Editing an antibody Fv against the anti-sigma factor antagonist of Amycolatopsis suaedae

The surface this Fv covers on the Amycolatopsis suaedae anti-sigma factor antagonist centres on three loops. One is strongly acidic, one carries a proline among small residues, and the third leads into a strand bearing an aspartate and an arginine. All structures and outcomes here are computed, and none is measured.

Target sequence: MPMSHLACYSRADEEATVLVVSGDVDTVTAPALAGQIRARLTTPASTVVVDLDRVAFLGVSGLRVLISAYRQARRDGVDLRIAATSGRIRHYLTVAGLSPALR

Starting Fv: VH: EVQLQQSGAELVKPGASVKLSCKASGYTFTSFNMHWVKQRPGRGLEWIGRINTDSGVKKYNLKFKSKATLTVDKPSSTAYMQLSSLTSEDSAVYYCARIPTTRRSKSSYWGQGTTLTVSS VL: QAVVTQESALTTSPGETVTLTCRSSTGAITTDHYVNWVQEKPRHLFTGLIGGTSKRFPGVPARFSGSLIGNKAALTITGAQTEDEAIYFCALTYGQDTVFGGGTKLTVL

Here is the predicted structure of the unmutated complex.
Amino acid sequence: MPMSHLACYSRADEEATVLVVSGDVDTVTAPALAGQIRARLTTPASTVVVDLDRVAFLGVSGLRVLISAYRQARRDGVDLRIAATSGRIRHYLTVAGLSPALR
Amino acid sequence: EVQLQQSGAELVKPGASVKLSCKASGYTFTSFNMHWVKQRPGRGLEWIGRINTDSGVKKYNLKFKSKATLTVDKPSSTAYMQLSSLTSEDSAVYYCARIPTTRRSKSSYWGQGTTLTVSS
Amino acid sequence: QAVVTQESALTTSPGETVTLTCRSSTGAITTDHYVNWVQEKPRHLFTGLIGGTSKRFPGVPARFSGSLIGNKAALTITGAQTEDEAIYFCALTYGQDTVFGGGTKLTVL
Repeated sequence: MPMSHLACYSRADEEATVLVVSGDVDTVTAPALAGQIRARLTTPASTVVVDLDRVAFLGVSGLRVLISAYRQARRDGVDLRIAATSGRIRHYLTVAGLSPALR
Repeated sequence: EVQLQQSGAELVKPGASVKLSCKASGYTFTSFNMHWVKQRPGRGLEWIGRINTDSGVKKYNLKFKSKATLTVDKPSSTAYMQLSSLTSEDSAVYYCARIPTTRRSKSSYWGQGTTLTVSS
Repeated sequence: QAVVTQESALTTSPGETVTLTCRSSTGAITTDHYVNWVQEKPRHLFTGLIGGTSKRFPGVPARFSGSLIGNKAALTITGAQTEDEAIYFCALTYGQDTVFGGGTKLTVL
């Protein structure tokens, strides 16, 4: 049986950090994504970018992680952004109420 | 040649508000957070908060969350701090500063300070 | 809320080595903290010395060094000079919050 796979790496710039996500974000992998975002929210960077351009699948559990992370970032004074060029993923995020983060 | 030029001294009455400014030059304003710091007579510095100068997203020290409001004007490369409901406890020198919080920062830079006196 | 504690005052002589410390009320200062050291001279002249615990900023004399020692951050001046007489603050950043120490007044006799 094929296994769901999620890989993450991050890079830092001036006042920002970018978390590059690849693979599938589903019920099995969403907790790992949540942990990776949380780790970036505890750095001094005031901007965190979650880059979804390498994500093949983004399920409802992944959307919930992103919504929760966006809310937490706002409480912490962090500008959380989501980078996605796929029109399908961008539409899905917009319907979920995350259009403010797509900038 | 990074410079942070702050507005002049203020003498105000209790209950009023004041807006202090900090004009940045010599670097890309939106690439670095701007911090605000309070220094009362004697020694000690209190961090008030910082603003992301690109997005306007703010983080306040909880002690100052209802006292201070941080804003920026990108076209003029100017950061502002408004202090409200002033009391004698707000009499201090206030600094804007670019404080290193990442490995990419080259140095810290401080404005010359603005003296605020709250007196009846 | 974290309280950051520094020695109130230290006295040294030209040529001597002096170490200033910075301690957090919440526990050990680690590499998860961003530690900055700032010098204040008369008429509110602030100069950054050290960032990221140990990185000396450009133009800062080599006699200044930063480190972690035990649970504390430290600023060491190796071969103090009379112009080093100043107030020294540490700034401790963890996550999105920054806390300053009370400052150490260094006298060089």

Numbering runs sequentially along each chain and follows no antibody scheme. At the start, CDR-H1 and CDR-H3 meet the target's Ala12 to Glu15, the light chain covers Thr42 to Ala45, and CDR-H2 reaches Ser46, Thr47 and Gly77 to Arg81. Each step edits the template, meaning the best design so far.

Step 1 is heavy-chain S55N/K59E. The variant's predicted affinity for the target decreases sharply. In the template's CDR-H2, Ser55 rests against target Asp79 and Lys59 grazes target Asp76. The variant cannot be placed reliably on the target, so its contacts are unknown. Turning a positive charge negative near Asp76 may cause repulsion, but the two edits are not separated. Neither is kept.

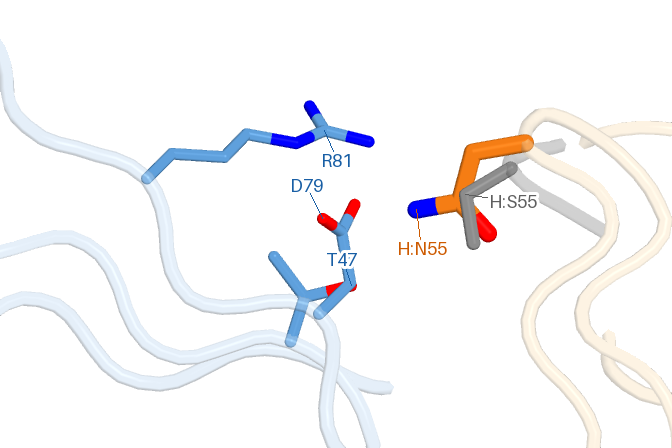
Heavy-chain S55N, laid onto the template's pose near target Thr47, Asp79 and Arg81, with the old side chain gray, the new one orange and target residues blue. Each close-up shows one of several predicted models, with close polar atoms joined by dashes; the text counts only contacts that most of the models share.

Step 2 combines heavy-chain T101Y/T102W with light-chain Q96N. Modelled engagement of the target persists essentially unchanged. In CDR-H3, Tyr101 trades threonine's hydrogen bond to target Glu15 for a backbone bond to Glu14 and contact with Pro44. The bulky Trp102 keeps its hold on target Glu14 and spreads over Ala12 and Thr43 to Ala45. The shorter light-chain Asn96 loses target Pro44 and Val78. Gains and losses may cancel, and the template stays.

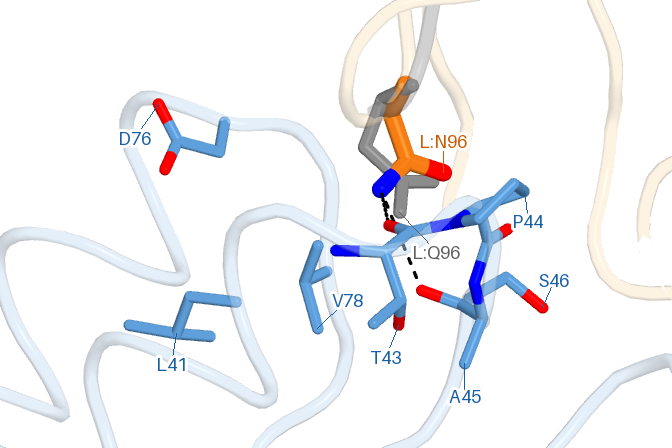
Light-chain Q96N beside target Thr43, Pro44, Ala45 and Val78.

Step 3 is heavy-chain V57I. With it, the binder is predicted to hold the target more tightly. Both side chains lie on target Gly77, Val78 and Asp79, so isoleucine's extra carbon plausibly fills the same patch more fully. Elsewhere, heavy-chain Thr101 picks up target Pro44, while heavy-chain Thr102 loses its hydrogen bond to the Glu14 backbone. Ile57 enters the template.

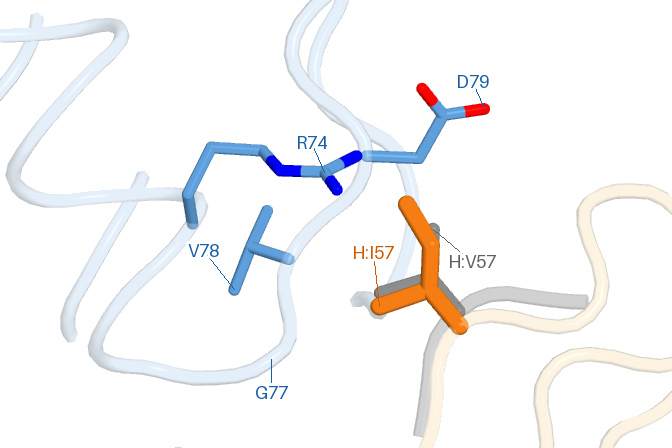
Heavy-chain V57I beside target Arg74, Gly77, Val78 and Asp79.

Step 4 is heavy-chain N33T/I57L/P100N. Versus the template, this variant is expected to be about as good a binder. Thr33 in CDR-H1 keeps hydrogen bonds to target Glu15 and Ser46, though it lacks asparagine's packing and backbone bond to Glu15. Leu57 still covers target Gly77 and Asp79 but misses Val78. Heavy-chain Pro100 only brushes target Glu14, and Asn100 finds no lasting partner. Similar chemistry at 33 and 57 may explain the tolerance. The edits are not carried forward.

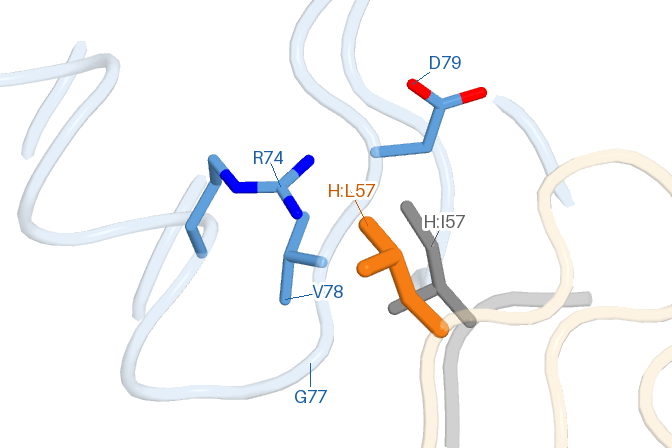
Heavy-chain I57L beside target Arg74, Gly77, Val78 and Asp79.

Step 5 is heavy-chain R50T. Under this edit, the modelled interface becomes much weaker. Arg50 reaches from CDR-H2 to hydrogen-bond with the backbone of target Gly77, whereas threonine makes no persistent contact and is presumably too short. Heavy-chain Asn33 also loses its bonds and packing with target Glu15, which suggests that Arg50 helps seat the binder across more than one loop. Arg50 stays.

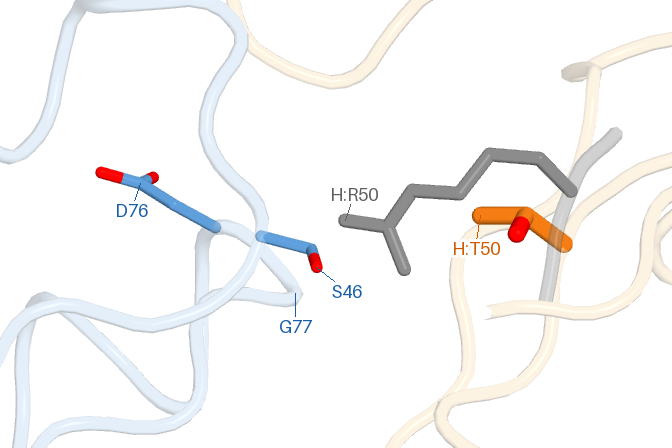
Heavy-chain R50T near target Ser46, Asp76 and Gly77.

Step 6 pairs heavy-chain P100Q with light-chain Q96K. When they are introduced into the template, predicted binding declines steeply. Heavy-chain Pro100 hardly meets the target, but Gln96 in CDR-L3 bonds to the backbone of target Thr43, Pro44 and Ala45 and leans on Val78. The variant has no trustworthy bound arrangement to compare. Losing proline could loosen CDR-H3, and lysine cannot both donate and accept hydrogen bonds as an amide does. Either may contribute, and both are dropped.

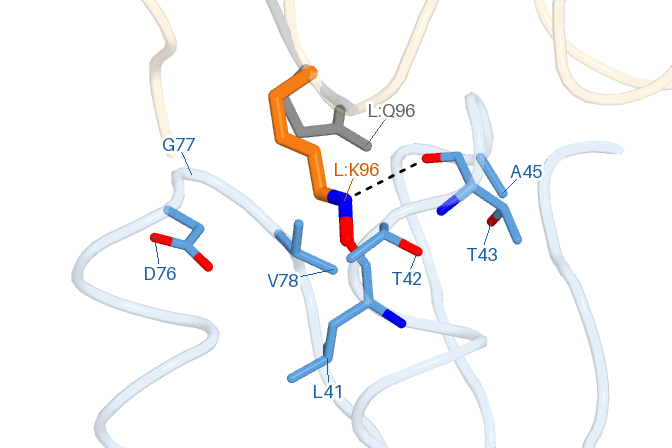
Light-chain Q96K near target Leu41, Thr42, Thr43, Ala45 and Val78.

Step 7 combines heavy-chain S55R/R104A with light-chain G95R. The variant's computed affinity increases. Where Ser55 simply rests on target Asp79, Arg55 forms a salt bridge with it, bonds to the backbone of target Pro100 and lies against target Arg81 despite their like charges. Ala104 gives up a hydrogen bond to the target's Ala12 backbone but sits against Ala12 and Asp13. Light-chain Arg95 replaces glycine's backbone bond to target Thr42 with packing. The salt bridge is an attractive explanation, although this step isolates no edit. All three enter the template.

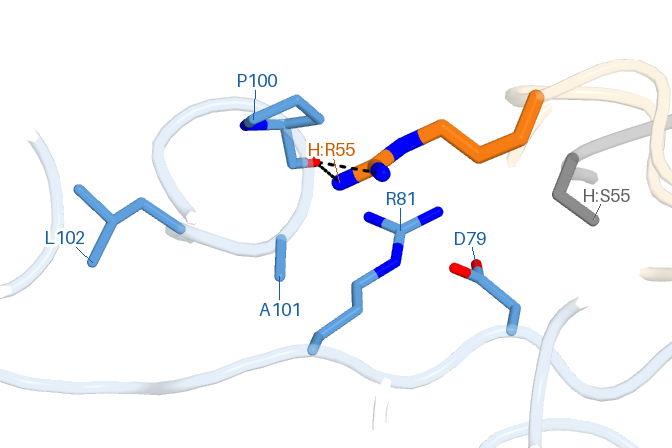
Heavy-chain S55R among target Asp79, Arg81 and Pro100 to Leu102.

Step 8 is heavy-chain T101A/S105A. Predicted engagement of the target intensifies. Ala101 touches target Pro44 just as threonine does, while Ala105 gives up serine's hydrogen bond to the target's Glu14 backbone. Heavy-chain Asn33 regains a hydrogen bond to target Glu15 that was lost in step 7. The edited residues' own contacts do not explain the gain, though smaller side chains may let the acidic loop settle better. Both alanines are kept.

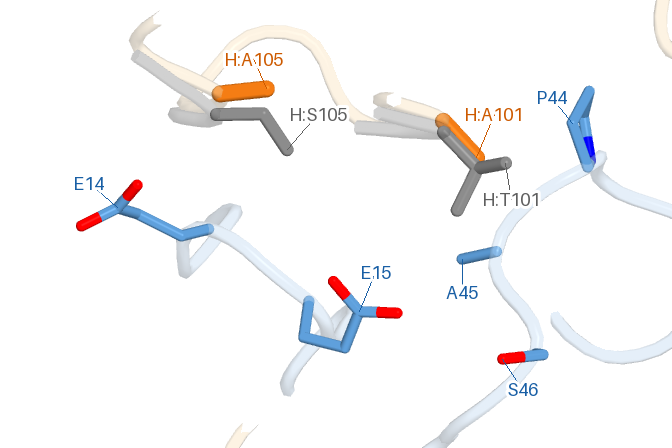
Heavy-chain T101A/S105A near target Glu14, Glu15 and Pro44 to Ser46.

Step 9 combines heavy-chain R55S/R103V with light-chain Q96K. With these, the modelled binder appears to hold the target less tightly. Ser55 forfeits the salt bridge to target Asp79, and Val103 nearly loses touch with target Ala12. Lys96 makes extensive contacts from target Arg40 to Ala45, yet drops glutamine's bond to the Pro44 backbone. A broader footprint at one position does not guarantee a better design. The template stays.

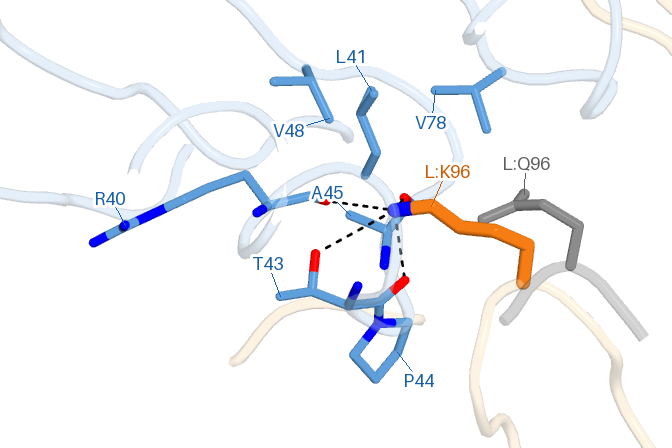
Light-chain Q96K among target Arg40, Leu41, Thr43 to Ala45 and Val78.

Step 10 is heavy-chain D54H/A104G. Versus the template, the variant is predicted to be by far the weaker binder. Asp54 forms a salt bridge with target Arg81, while His54 has no stable partner. Gly104 lacks the methyl group that sits against target Ala12 and Asp13, and only grazes Glu14. The lost charge pair and a more flexible CDR-H3 are both plausible causes. Neither edit is kept.

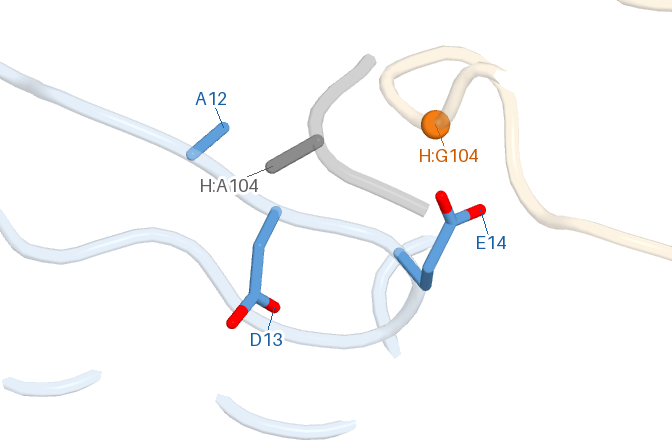
Heavy-chain A104G beside target Ala12, Asp13 and Glu14.

Step 11 is heavy-chain A101Y/T102V. Under these edits, the computed interface becomes far weaker. Tyr101 adds hydrogen bonds to target Glu14, Glu15 and Pro44. Valine resembles threonine in shape but has no hydroxyl, and position 102 shrinks from contacts with target Asp13 to Ala16 and Ala45 to Glu14 alone. Heavy-chain Ala104 also leaves target Ala12 and Asp13. Since Tyr101 is tolerated in step 2, valine is suspect, but that step has a different template and a tryptophan at 102. Both edits are discarded.

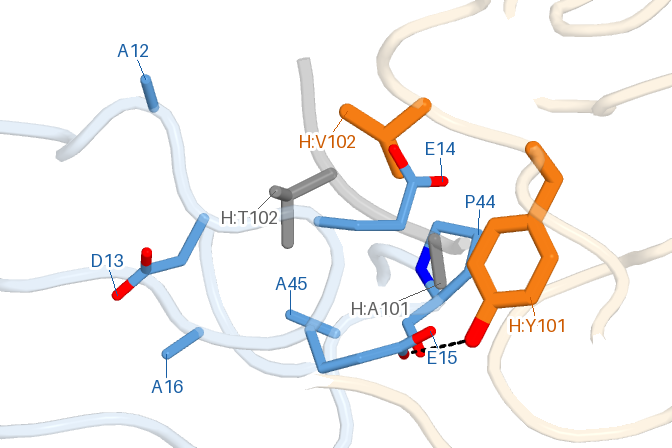
Heavy-chain A101Y/T102V near target Ala12 to Ala16, Pro44 and Ala45.

Step 12 is heavy-chain T102N/K106R. When the pair is introduced, predicted binding declines. Asn102 still bonds to target backbone, now at Asp13 and Ala16 instead of Asp13 and Glu14, but it no longer packs against Glu15, Ala16 or Ala45. Arg106 lies on target Glu14 as lysine does. The visible change is at 102, suggesting that polarity alone does not reproduce threonine's fit. The template stays.

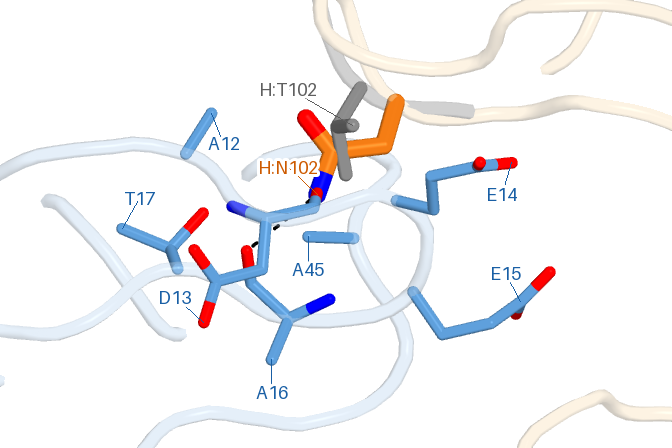
Heavy-chain T102N beside target Ala12 to Thr17 and Ala45.

Step 13 is heavy-chain R55K/R103V. The variant's predicted affinity is roughly maintained. Lys55 keeps the salt bridge to target Asp79 without arginine's packing on Arg81 or its bond to target Pro100. Val103 again only brushes target Ala12. The positive charge at 55 therefore seems to matter more than those extra contacts, and R103V looks an unlikely cause of the decline in step 9. The template keeps both arginines.

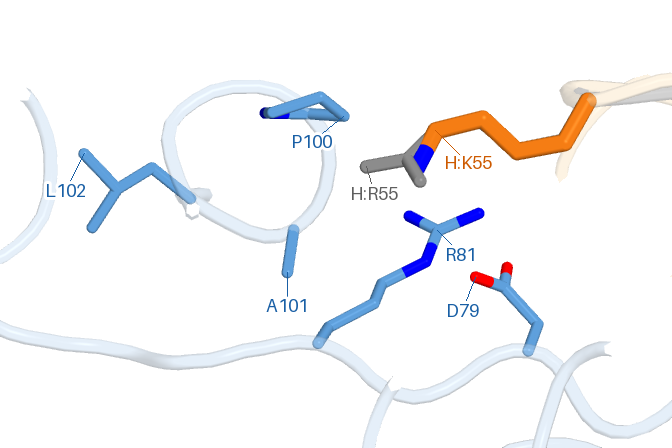
Heavy-chain R55K among target Asp79, Arg81 and Pro100 to Leu102.

Step 14 is heavy-chain I57N. Modelled engagement of the target wanes. Ile57 covers target Gly77 and Asp79, whereas Asn57 scarcely reaches Gly77. An amide is costly to remove from water unless it finds hydrogen-bond partners, and it finds none on the target here. Together with step 3, this single edit points to a preference for nonpolar bulk. Ile57 stays.

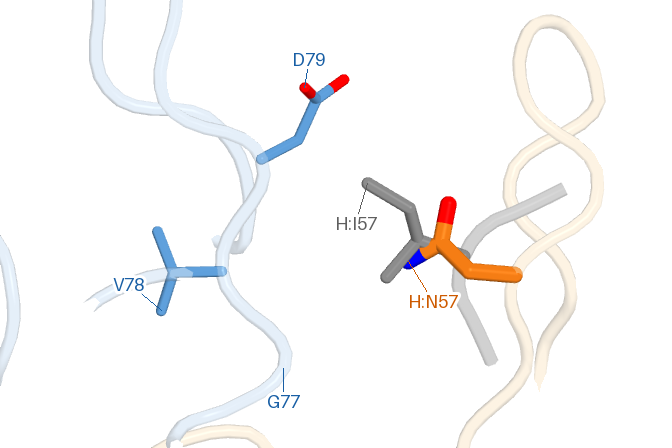
Heavy-chain I57N beside target Gly77, Val78 and Asp79.

Step 15 pairs heavy-chain R55S with light-chain R95G. With these starting residues restored, the binder is expected to hold the target less tightly. Ser55 loses the salt bridge and only skims target Asp79 and Arg81, while Gly95 gives up the packing on target Thr42. At least one of these arginines thus seems to contribute. Steps 9 and 13 point toward position 55, without excluding 95. Both arginines remain.

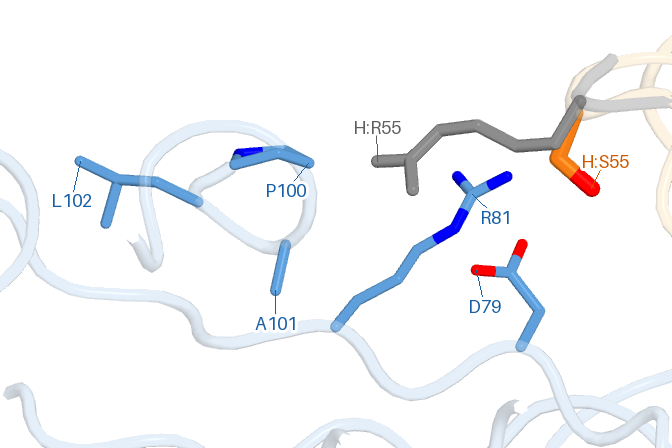
Heavy-chain R55S among target Asp79, Arg81 and Pro100 to Leu102.

Step 16 is heavy-chain F32H/K59R. When these are introduced into the template, computed binding holds about steady. His32 lies against target Glu14 and Glu15 as phenylalanine does and adds a hydrogen bond to Glu15. Arg59 turns a glancing contact with target Asp76 into a bond to its backbone. Light-chain Gln96 meanwhile loses its bond to target Pro44. The new bonds may do little more than replace bonds to water, and the template stays.

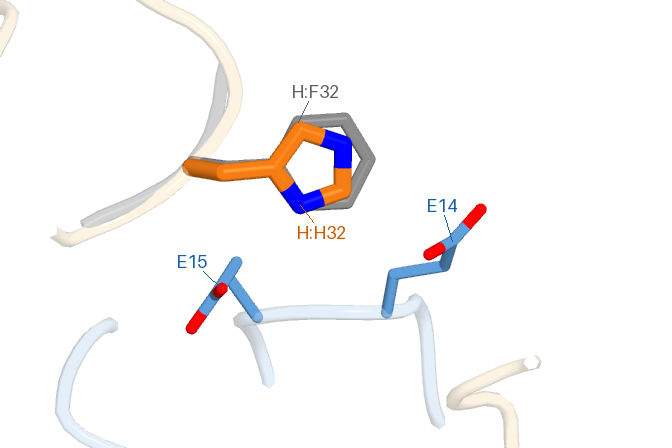
Heavy-chain F32H beside target Glu14 and Glu15.

Step 17 is heavy-chain S31T/I57P. Under these edits, the interface is predicted to become weaker. Position 31 only grazes target Glu15 with either side chain, and Pro57 touches target Gly77 and Asp79 as isoleucine does. Light-chain Gln96 loses its bond to target Pro44, but that loss is tolerated in step 16, so the contacts explain little. Proline may strain CDR-H2 or fill the patch less well. Neither edit is kept.

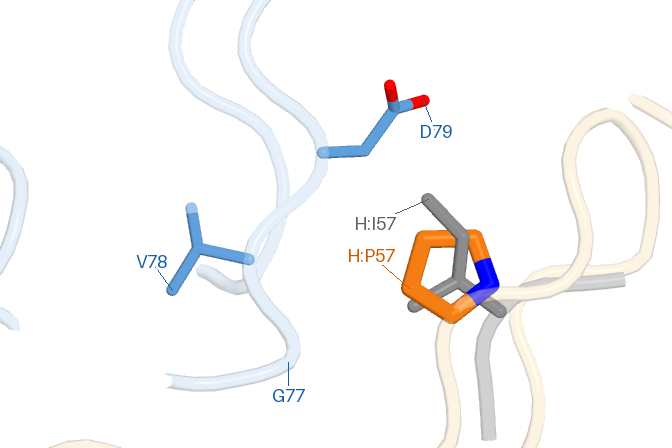
Heavy-chain I57P beside target Gly77, Val78 and Asp79.

The best design is the template from step 8, carrying heavy-chain S55R/V57I/T101A/R104A/S105A and light-chain G95R. It is predicted to bind far better than the starting Fv, and its interface is modelled with confidence.

Final Fv: VH: EVQLQQSGAELVKPGASVKLSCKASGYTFTSFNMHWVKQRPGRGLEWIGRINTDRGIKKYNLKFKSKATLTVDKPSSTAYMQLSSLTSEDSAVYYCARIPATRAAKSSYWGQGTTLTVSS VL: QAVVTQESALTTSPGETVTLTCRSSTGAITTDHYVNWVQEKPRHLFTGLIGGTSKRFPGVPARFSGSLIGNKAALTITGAQTEDEAIYFCALTYRQDTVFGGGTKLTVL

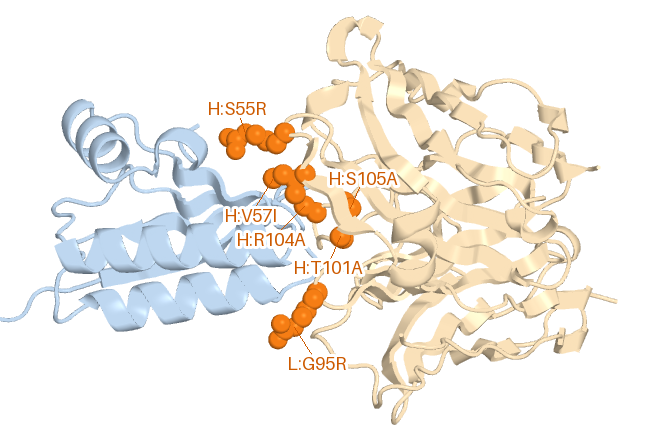
The whole final complex, with the target pale blue, the binder pale orange and side chains that differ from the start as orange spheres.

Along the target's Gly77 to Arg81, the predictions favor a CDR-H2 that matches both charge and shape. Single edits support a long arginine at heavy-chain 50 to reach the Gly77 backbone and an aliphatic side chain, such as isoleucine, at 57. Combined edits suggest arginine or lysine at heavy-chain 55 opposite target Asp79, and aspartate at 54 opposite target Arg81.

At the acidic loop, the predictions favor close fit and hydrogen bonding: a ring at heavy-chain 32, a small polar residue at 33, and threonine at 102 against the target backbone, with alanines at 101, 104 and 105. At the proline loop, light-chain Tyr34 and Thr93 cover target Pro44, though neither is tested, and an amide at light-chain 96 suits the backbone of Thr43 to Ala45.

The predictions disfavor threonine at heavy-chain 50 and asparagine at 57. With less certainty, because the edits come in groups, they also disfavor losing the charge at heavy-chain 54 or 55, proline at 57, glutamate at 59, valine or asparagine at 102, glycine at 104, and lysine at light-chain 96. Extra contacts alone do not reliably improve predicted binding on this surface.